Shaping a nanobody against a DUF3471 domain-containing protein

Let's begin with a proline. It sits at the start of a short helix in our target, a DUF3471 domain-containing protein from Sphingomonadales, and our starting nanobody gathers around its ring. Every structure and every shift in binding we discuss comes from computation, with nothing measured at the bench.

Here is the target: MTIGRIFASMLLASVPMTGIAQTAEVTVPPAVLVGYAGTYQTEGPAVTVKLGLDGSFTIAPGMQEPRALRAKSDTEFTVEGTPMRVVFHPKDGKTDSLTIYRGERELHGTRVSK

And here is the starting nanobody: QVQLVESGGGLVQAGGSLRLSCAASGFTSSILTMGWYRQAPGKEREFVAAIFWSGGVTYYADSVKGRFTISRDNAKNTVYLQMNSLKPEDTAVYYCAVILYDDDDGGDQYEYWGQGTQVTVSS

The predicted pose of the binder on its target:
């Protein structure tokens, strides 16, 4: 008998997280996310947007650690663990720019070639 | 040349089930995702479901969640769409799609589409 597994199951703590923020879950098709992936040069650091083989969707400024992007819409994402938001600007099936909002400030990123 | 062969479409009554299949061949690149889109007459093509090849993570449009299940057979480069509790509004041409990549990080993408298979749900 594996005791640890039983304890986890019994926690059923299907504890309903009624107090959990009701974050709207937005599903963005993978083909759209792939179109957002790439490197963008901003007024500050270049940022790298990546869709991992496991389906993780992340942004990393320069050589910094990637942070998860959480969809609010098909074009707007929050950066997990930060107050930042990223808006992609698709046009005619291509995405060549994004805007990063940090409080009242904006950084504008333009795709660089790979 | 990349080929996508869809099968399993047809006519079914509302509340019924169908299973679509799509086999991908003709490439040396790796599969990032396979998935399904659909287009009803007079409407834009819309996303239905996708699965990431490496880890099997799945994505669904809200309109099909709980009714449709996407799955894969890695050895056969084949994706399946199990469609249950079908409704007349599910009537459409269903297109298989594959996204291939040449780099480990999926930086370069190549998207290919099948010819489509008709699904008709009668009321």
């Amino acid at each position: 008998m594996t005791i640890g597994r039983i304890f986890a199951s019994m926690l059923l703590a299907s504890v309903p997280m009624t107090g959990i923020a009701q974050t709207a879950e937005v599903t963005v098709p993978p083909a759209v996310l792939v179109g957002y992936a790439g490197t963008y040069q901003t007024e500050g650091p270049a940022v790298t947007v990546k869709l991992g083989l496991d389906g993780s969707f992340t942004i990393a400024p320069g050589m910094q650690e990637p942070r998860a992007l959480r969809a609010k819409s098909d074009t707007e994402f929050t950066v997990e663990g930060t107050p930042m938001r990223v808006v992609f600007h698709p046009k005619d099936g291509k995405t060549d720019s994004l805007t990063i909002y940090r409080g009242e400030r904006e950084l504008h990123g333009t795709r660089v070639s790979k | 040349q990349v080929q996508l062969v869809e099968s399993g479409g047809g006519l079914v009554q509302a509340g019924g089930s169908l299973r679509l299949s799509c086999a991908a061949s003709g490439f040396t690149s790796s599969i990032l995702t396979m998935g399904w889109y659909r287009q009803a007459p007079g409407k834009e093509r819309e996303f239905v479901a996708a699965i990431f090849w490496s880890g099997g993570v799945t994505y669904y449009a809200d309109s099909v969640k709980g009714r449709f299940t996407i799955s894969r057979d890695n050895a056969k480069n084949t994706v399946y769409l199990q469609m249950n509790s079908l409704k007349p509004e599910d009537t459409a041409v269903y297109y298989c799609a594959v996204i291939l990549y040449d780099d480990d990080d999926g930086g370069d993408q190549y998207e290919y589409w099948g010819q489509g298979t008709q699904v008709t749900v009668s009321s």

We number sequentially along each chain, without an antibody scheme. The proline is target P30, followed in its helix by A31 and V34, while target L51 through G55 form a neighboring strand and loop. Each step modifies the current lead, the best design so far.

We start with F52P in CDR2 and D105E in CDR3. Binder F52 rests on target P30, L51 and G55, while D105 grazes target K50. The variant is predicted to bind more weakly, and it has no reliable pose. Losing the aromatic ring is a plausible cause, though we cannot separate the two changes.

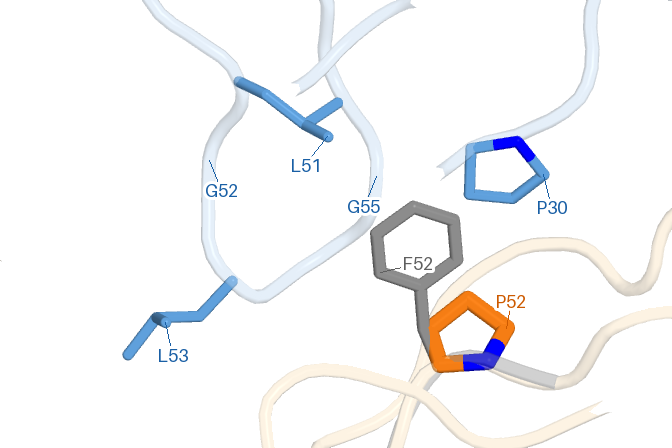
F52P, with the old side chain gray, the new one orange, and target residues including P30, L51 and G55 blue. In every panel, a dashed line is a polar contact in that particular model; the description keeps to bonds found in a majority of the models.

Next come F52L and Y59L, replacing that same ring and a CDR2 tyrosine lying against target T27. This pair is also predicted to bind more weakly. With no trustworthy pose, we can only suspect that leucine covers less surface.

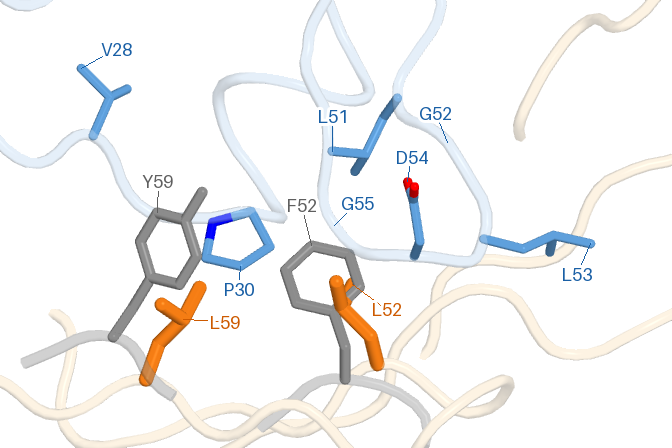
F52L and Y59L near target P30, L51 and G55.

In CDR3, Y101F and Q109G alter residues that touch target L53 and V34, respectively. The prediction is that the nanobody binds more weakly. Its placement is uncertain, and either the lost hydroxyl or the lost glutamine side chain could matter.

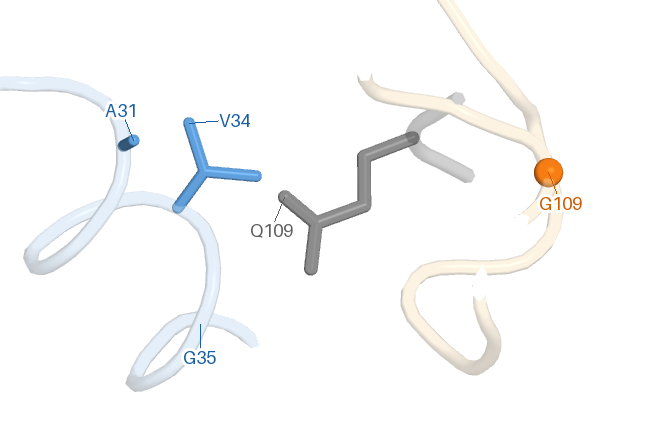
Q109G beside target A31, V34 and G35.

Now F52G removes the ring over target P30, L51 and G55, and D104Y replaces a CDR3 aspartate that brushes target L53. Again the variant is predicted to bind more weakly. No clear pose emerges, but the pattern suggests that binder position 52 needs bulk.

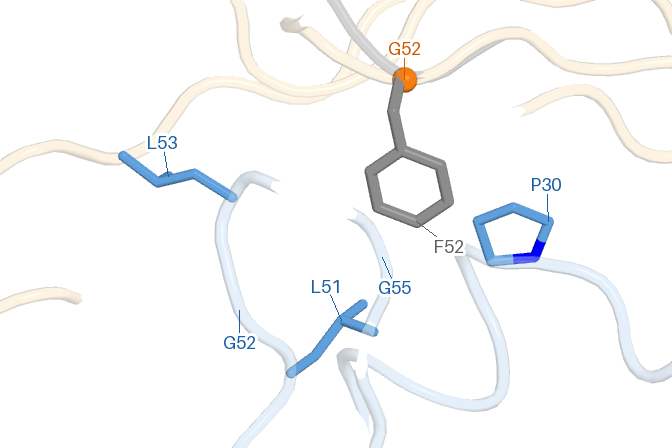
F52G beside target P30, L51 and G55.

Still on the starting design, we try S54K and G106Q. S54 in CDR2 leans on target L53, while G106 in CDR3 has no lasting contact. The pair is predicted to bind more tightly and becomes the current lead. The pose shifts, K54 only skims L53, and Q106 finds no steady partner, so the contacts don't explain the gain.

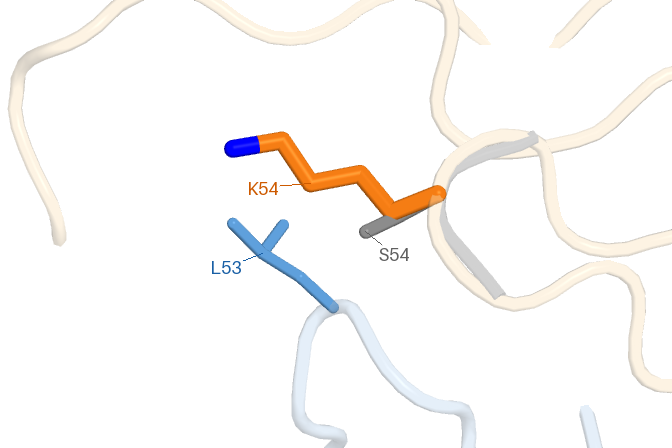
S54K next to target L53.

Take Y59F with Q109L, at binder positions we have seen against target T27 and V34. This design is predicted to bind more weakly. Both changes remove polar groups, but without a dependable pose we cannot say which matters.

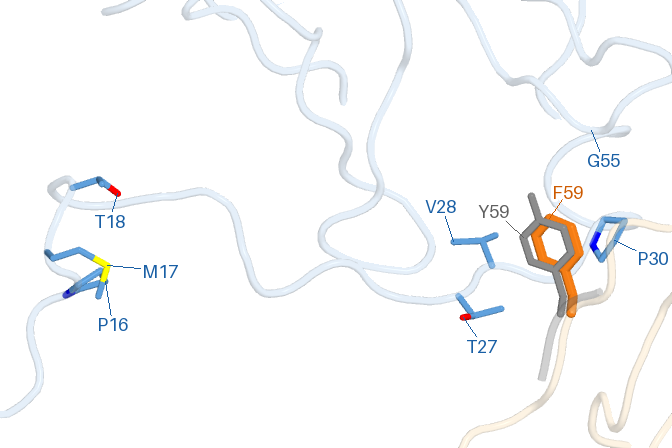
Y59F with target T27, V28 and P30.

What about F52W alone? Binder F52 now touches target P30, L51, D54 and G55. The variant is predicted to bind far more weakly and cannot be placed reliably. Perhaps the larger ring has no room in this particular arrangement.

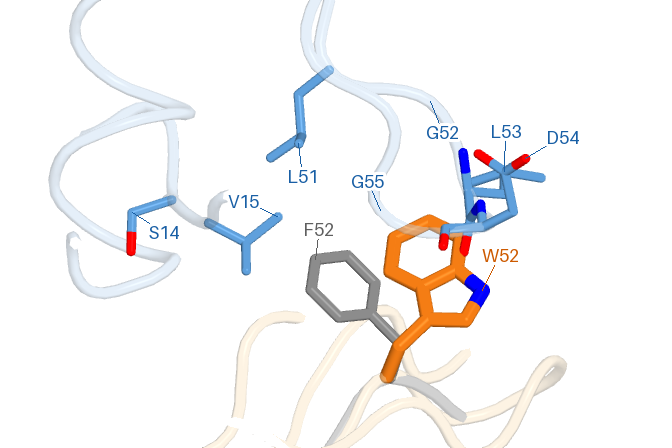
F52W by target L51, G52, L53, D54 and G55.

E111I replaces a CDR3 glutamate that just reaches target A31. It is predicted to bind more tightly, and we keep it. I111 settles against target A31 and V34, nonpolar side chains that probably suit it better than they suit a charge. As the pose shifts, framework Y37 meets A31 and hydrogen-bonds to its backbone, and binder L32 reaches target L51. Binder T33, Y59 and I99 let go of target P30, T27 and A31, respectively.

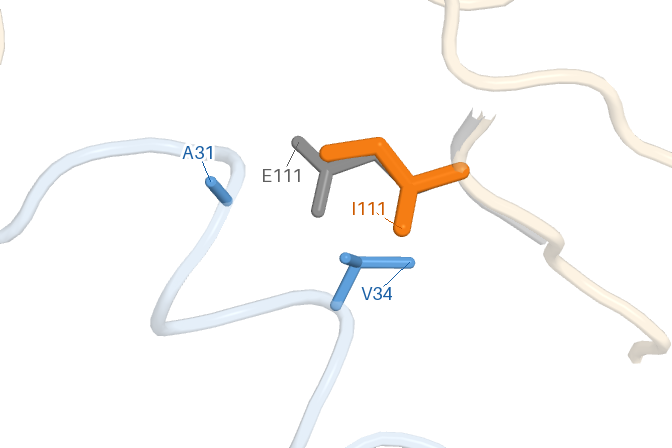
E111I beside target A31 and V34.

We then combine F52L, over target P30, L51 and G55, with I111V, over target A31 and V34. The result is predicted to bind far more weakly. There is no firm pose, but trimming both side chains may leave both patches underfilled.

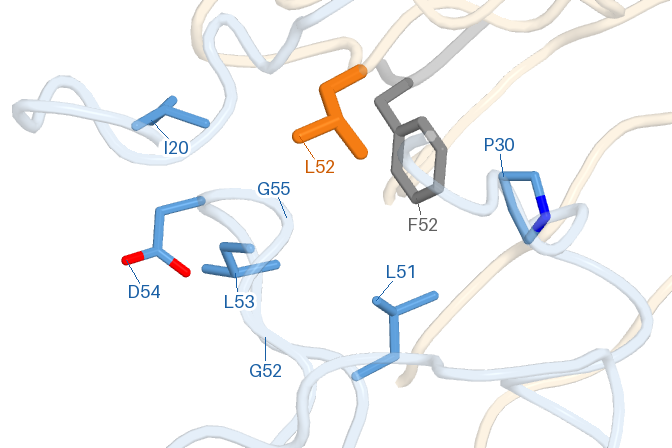
F52L near target P30, L51 and G55.

I111W puts a double ring where isoleucine meets target A31 and V34. This too is predicted to bind far more weakly, with no convincing placement. Being hydrophobic is apparently not enough here, and size or shape probably counts.

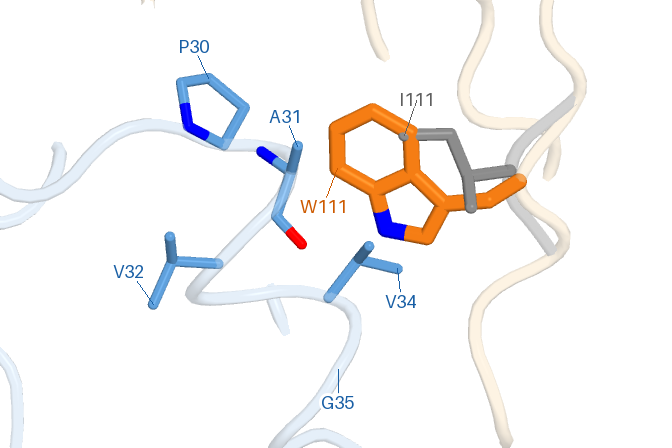
I111W with target P30, A31 and V34.

Now consider Q109G by itself. In the current lead, Q109 lies against target L51 and hydrogen-bonds to its backbone. With glycine, the nanobody is predicted to bind far more weakly. The pose is unresolved, but glycine cannot supply that side-chain bond and may also loosen the loop.

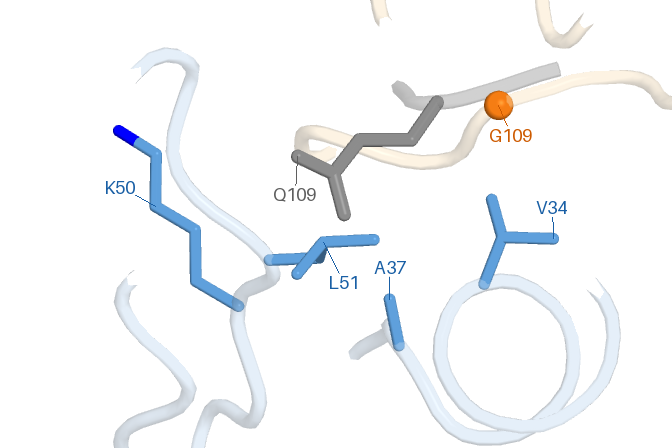
Q109G near target V34, A37, K50 and L51.

Y59L on its own replaces a tyrosine that no longer has a steady target contact. It is predicted to bind more tightly and joins the current lead. L59 reaches target P30 as binder F52 leaves it, so the smaller nonpolar side chain may fit this edge more comfortably.

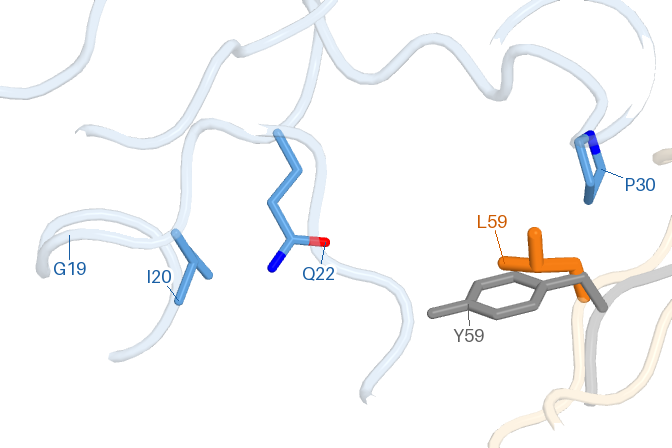
Y59L with target I20, Q22 and P30.

Our next step pairs F52W with Y110Q. F52 sits on target L51 and G55, and Y110 in CDR3 grazes target V34. Together they are predicted to bind more tightly, and both stay. W52 covers target P30, L53 and G55 and hydrogen-bonds to the backbone of target G52, which phenylalanine's ring cannot do. Binder L59 moves from P30 to target T27, and Q110 still only grazes V34. Why does this differ from F52W earlier? The intervening changes may have made room, although Y110Q could also contribute.

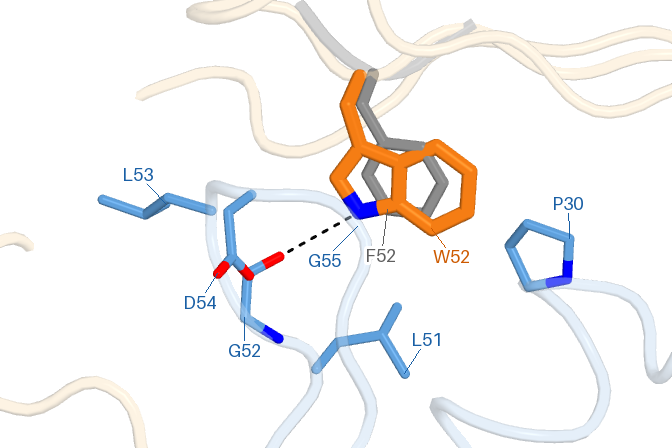
F52W among target P30, G52, L53 and G55.

With V57I and G107S, we change a CDR2 valine faintly touching target D54 and a CDR3 glycine with no stable partner. The pair is predicted to bind more tightly and is carried forward. In a shifted pose, I57 rests on D54, S107 skims target A37 to T39 and T48 to K50, and binder Q109 adds target A37 and K50. Broader coverage may be the reason, with either change responsible.

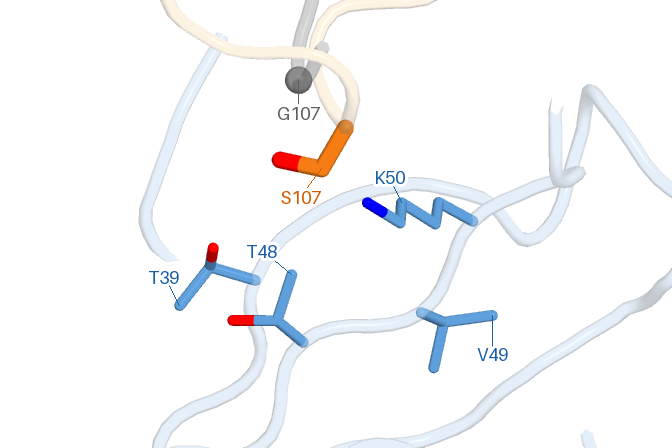
G107S near target T39, T48, V49 and K50.

Q109L replaces the glutamine that contacts target A37, K50 and L51 and bonds to the L51 backbone. The leucine version is predicted to bind more weakly. It touches target V34 and L51, and contacts appear elsewhere, including a hydrogen bond from the binder's D105 backbone to target K50. These apparently do not make up for the amide's bond.

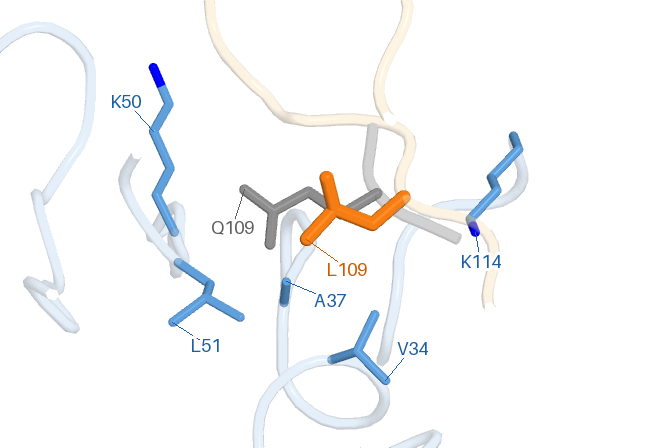
Q109L among target V34, A37, K50 and L51.

L59F and D108F introduce rings where L59 meets target T27 and where D108, in CDR3, brushes target K114. This variant is predicted to bind far more weakly and has no credible pose. Crowding at binder position 59 would fit the earlier steps, but losing the aspartate may matter too.

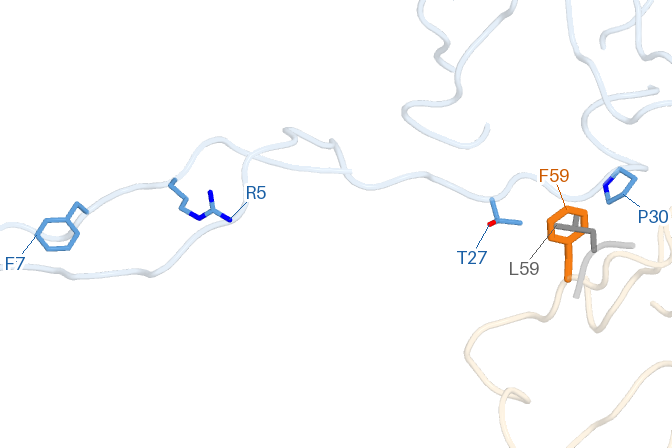
L59F near target T27 and P30.

We turn to L32W, at a CDR1 leucine lying on target L51, together with S107G, which removes the serine skimming the target's strands. The design is predicted to bind far more weakly. W32 contacts target P30, L51 and L53 and bonds to the G52 backbone, but the pose shifts and binder W52 loses its own bond there. Binder I57 leaves target D54, Q109 leaves target A37, and G107 brushes only target A37 and G38. The tryptophans may be competing for one spot.

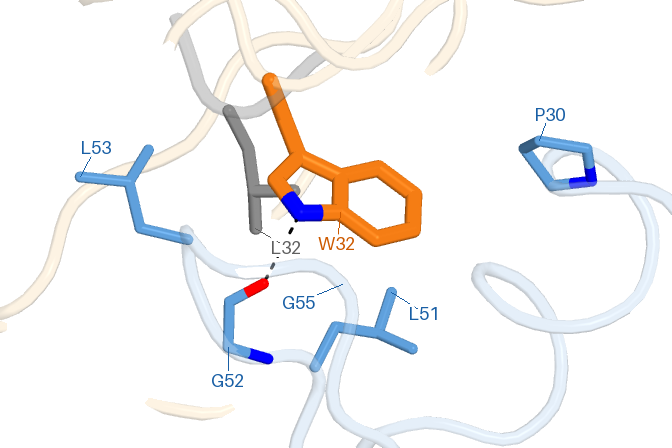
L32W beside target P30, L51, G52 and L53.

L32M and L59N replace the leucines on target L51 and T27. Here the nanobody is predicted to bind more weakly. M32 touches target L51 and L53, and N59 keeps T27, yet the pose moves. Binder W52 again loses its hydrogen bond, and I57 and Q109 part from target D54 and A37, which probably outweighs the contacts gained.

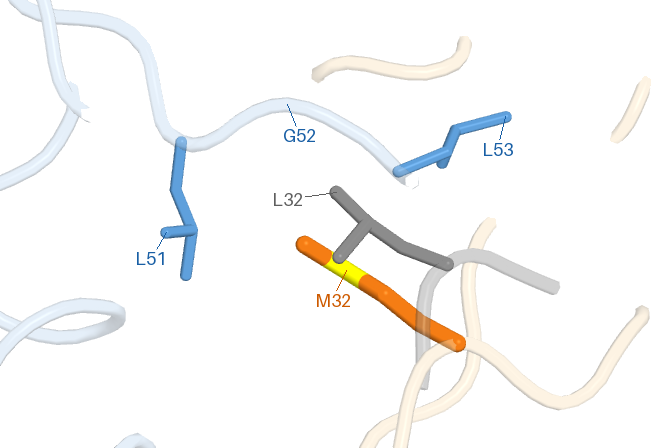
L32M by target L51, G52 and L53.

Y101K swaps the CDR3 tyrosine on target L53 for lysine. It is predicted to bind far more weakly. K101 still touches L53, but in the shifted pose binder I57 loses target D54, and Q109 loses target A37 and K50. A flexible, charged chain is probably a poor substitute for a broad ring against leucine.

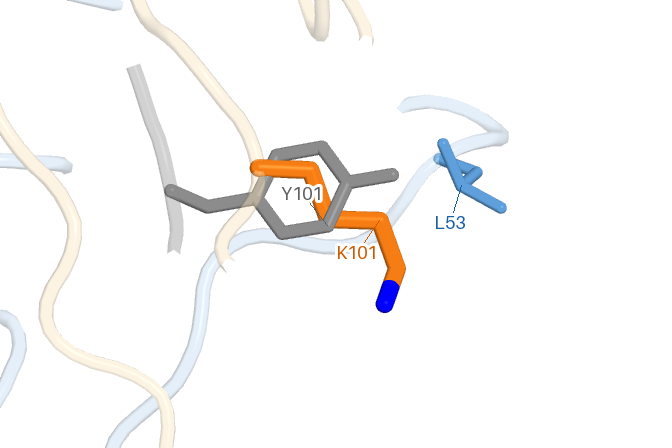
Y101K next to target L53.

So the best design overall carries F52W, S54K, V57I, Y59L, G106Q, G107S, Y110Q and E111I. It is predicted to bind far more tightly than the start, with a confidently modelled interface.

Here is its sequence: QVQLVESGGGLVQAGGSLRLSCAASGFTSSILTMGWYRQAPGKEREFVAAIWWKGGITLYADSVKGRFTISRDNAKNTVYLQMNSLKPEDTAVYYCAVILYDDDDQSDQQIYWGQGTQVTVSS

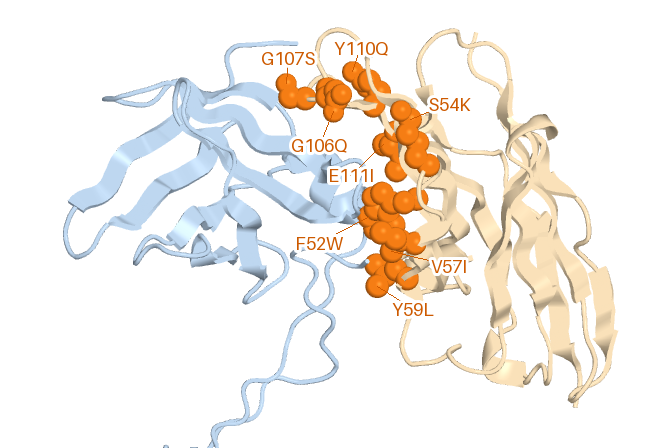
The whole final complex, with the target pale blue, the binder pale orange, and side chains that differ from the start as orange spheres.

What does this target want? The predictions favor nonpolar cover over its helix, with binder F47, A50, W52 and I99 around target P30, and a medium-sized isoleucine at binder position 111 against target A31 and V34. Along the strand and loop, they favor binder L32 on target L51 and the aromatic Y101 on target L53, with a leucine at binder position 59 out by target T27. They also favor side chains that hydrogen-bond to the target's backbone: Q109 to target L51, the best supported, along with Y37 to target A31 and W52 to target G52.

The same predictions argue against tryptophan at binder position 111, lysine at 101, and glycine or leucine at 109. Less certainly, because those changes come in pairs, they discourage small residues at 52 and added bulk at 32 or 59. And they favor tryptophan at 52 only in the right company, so a change is worth revisiting once the interface around it has moved.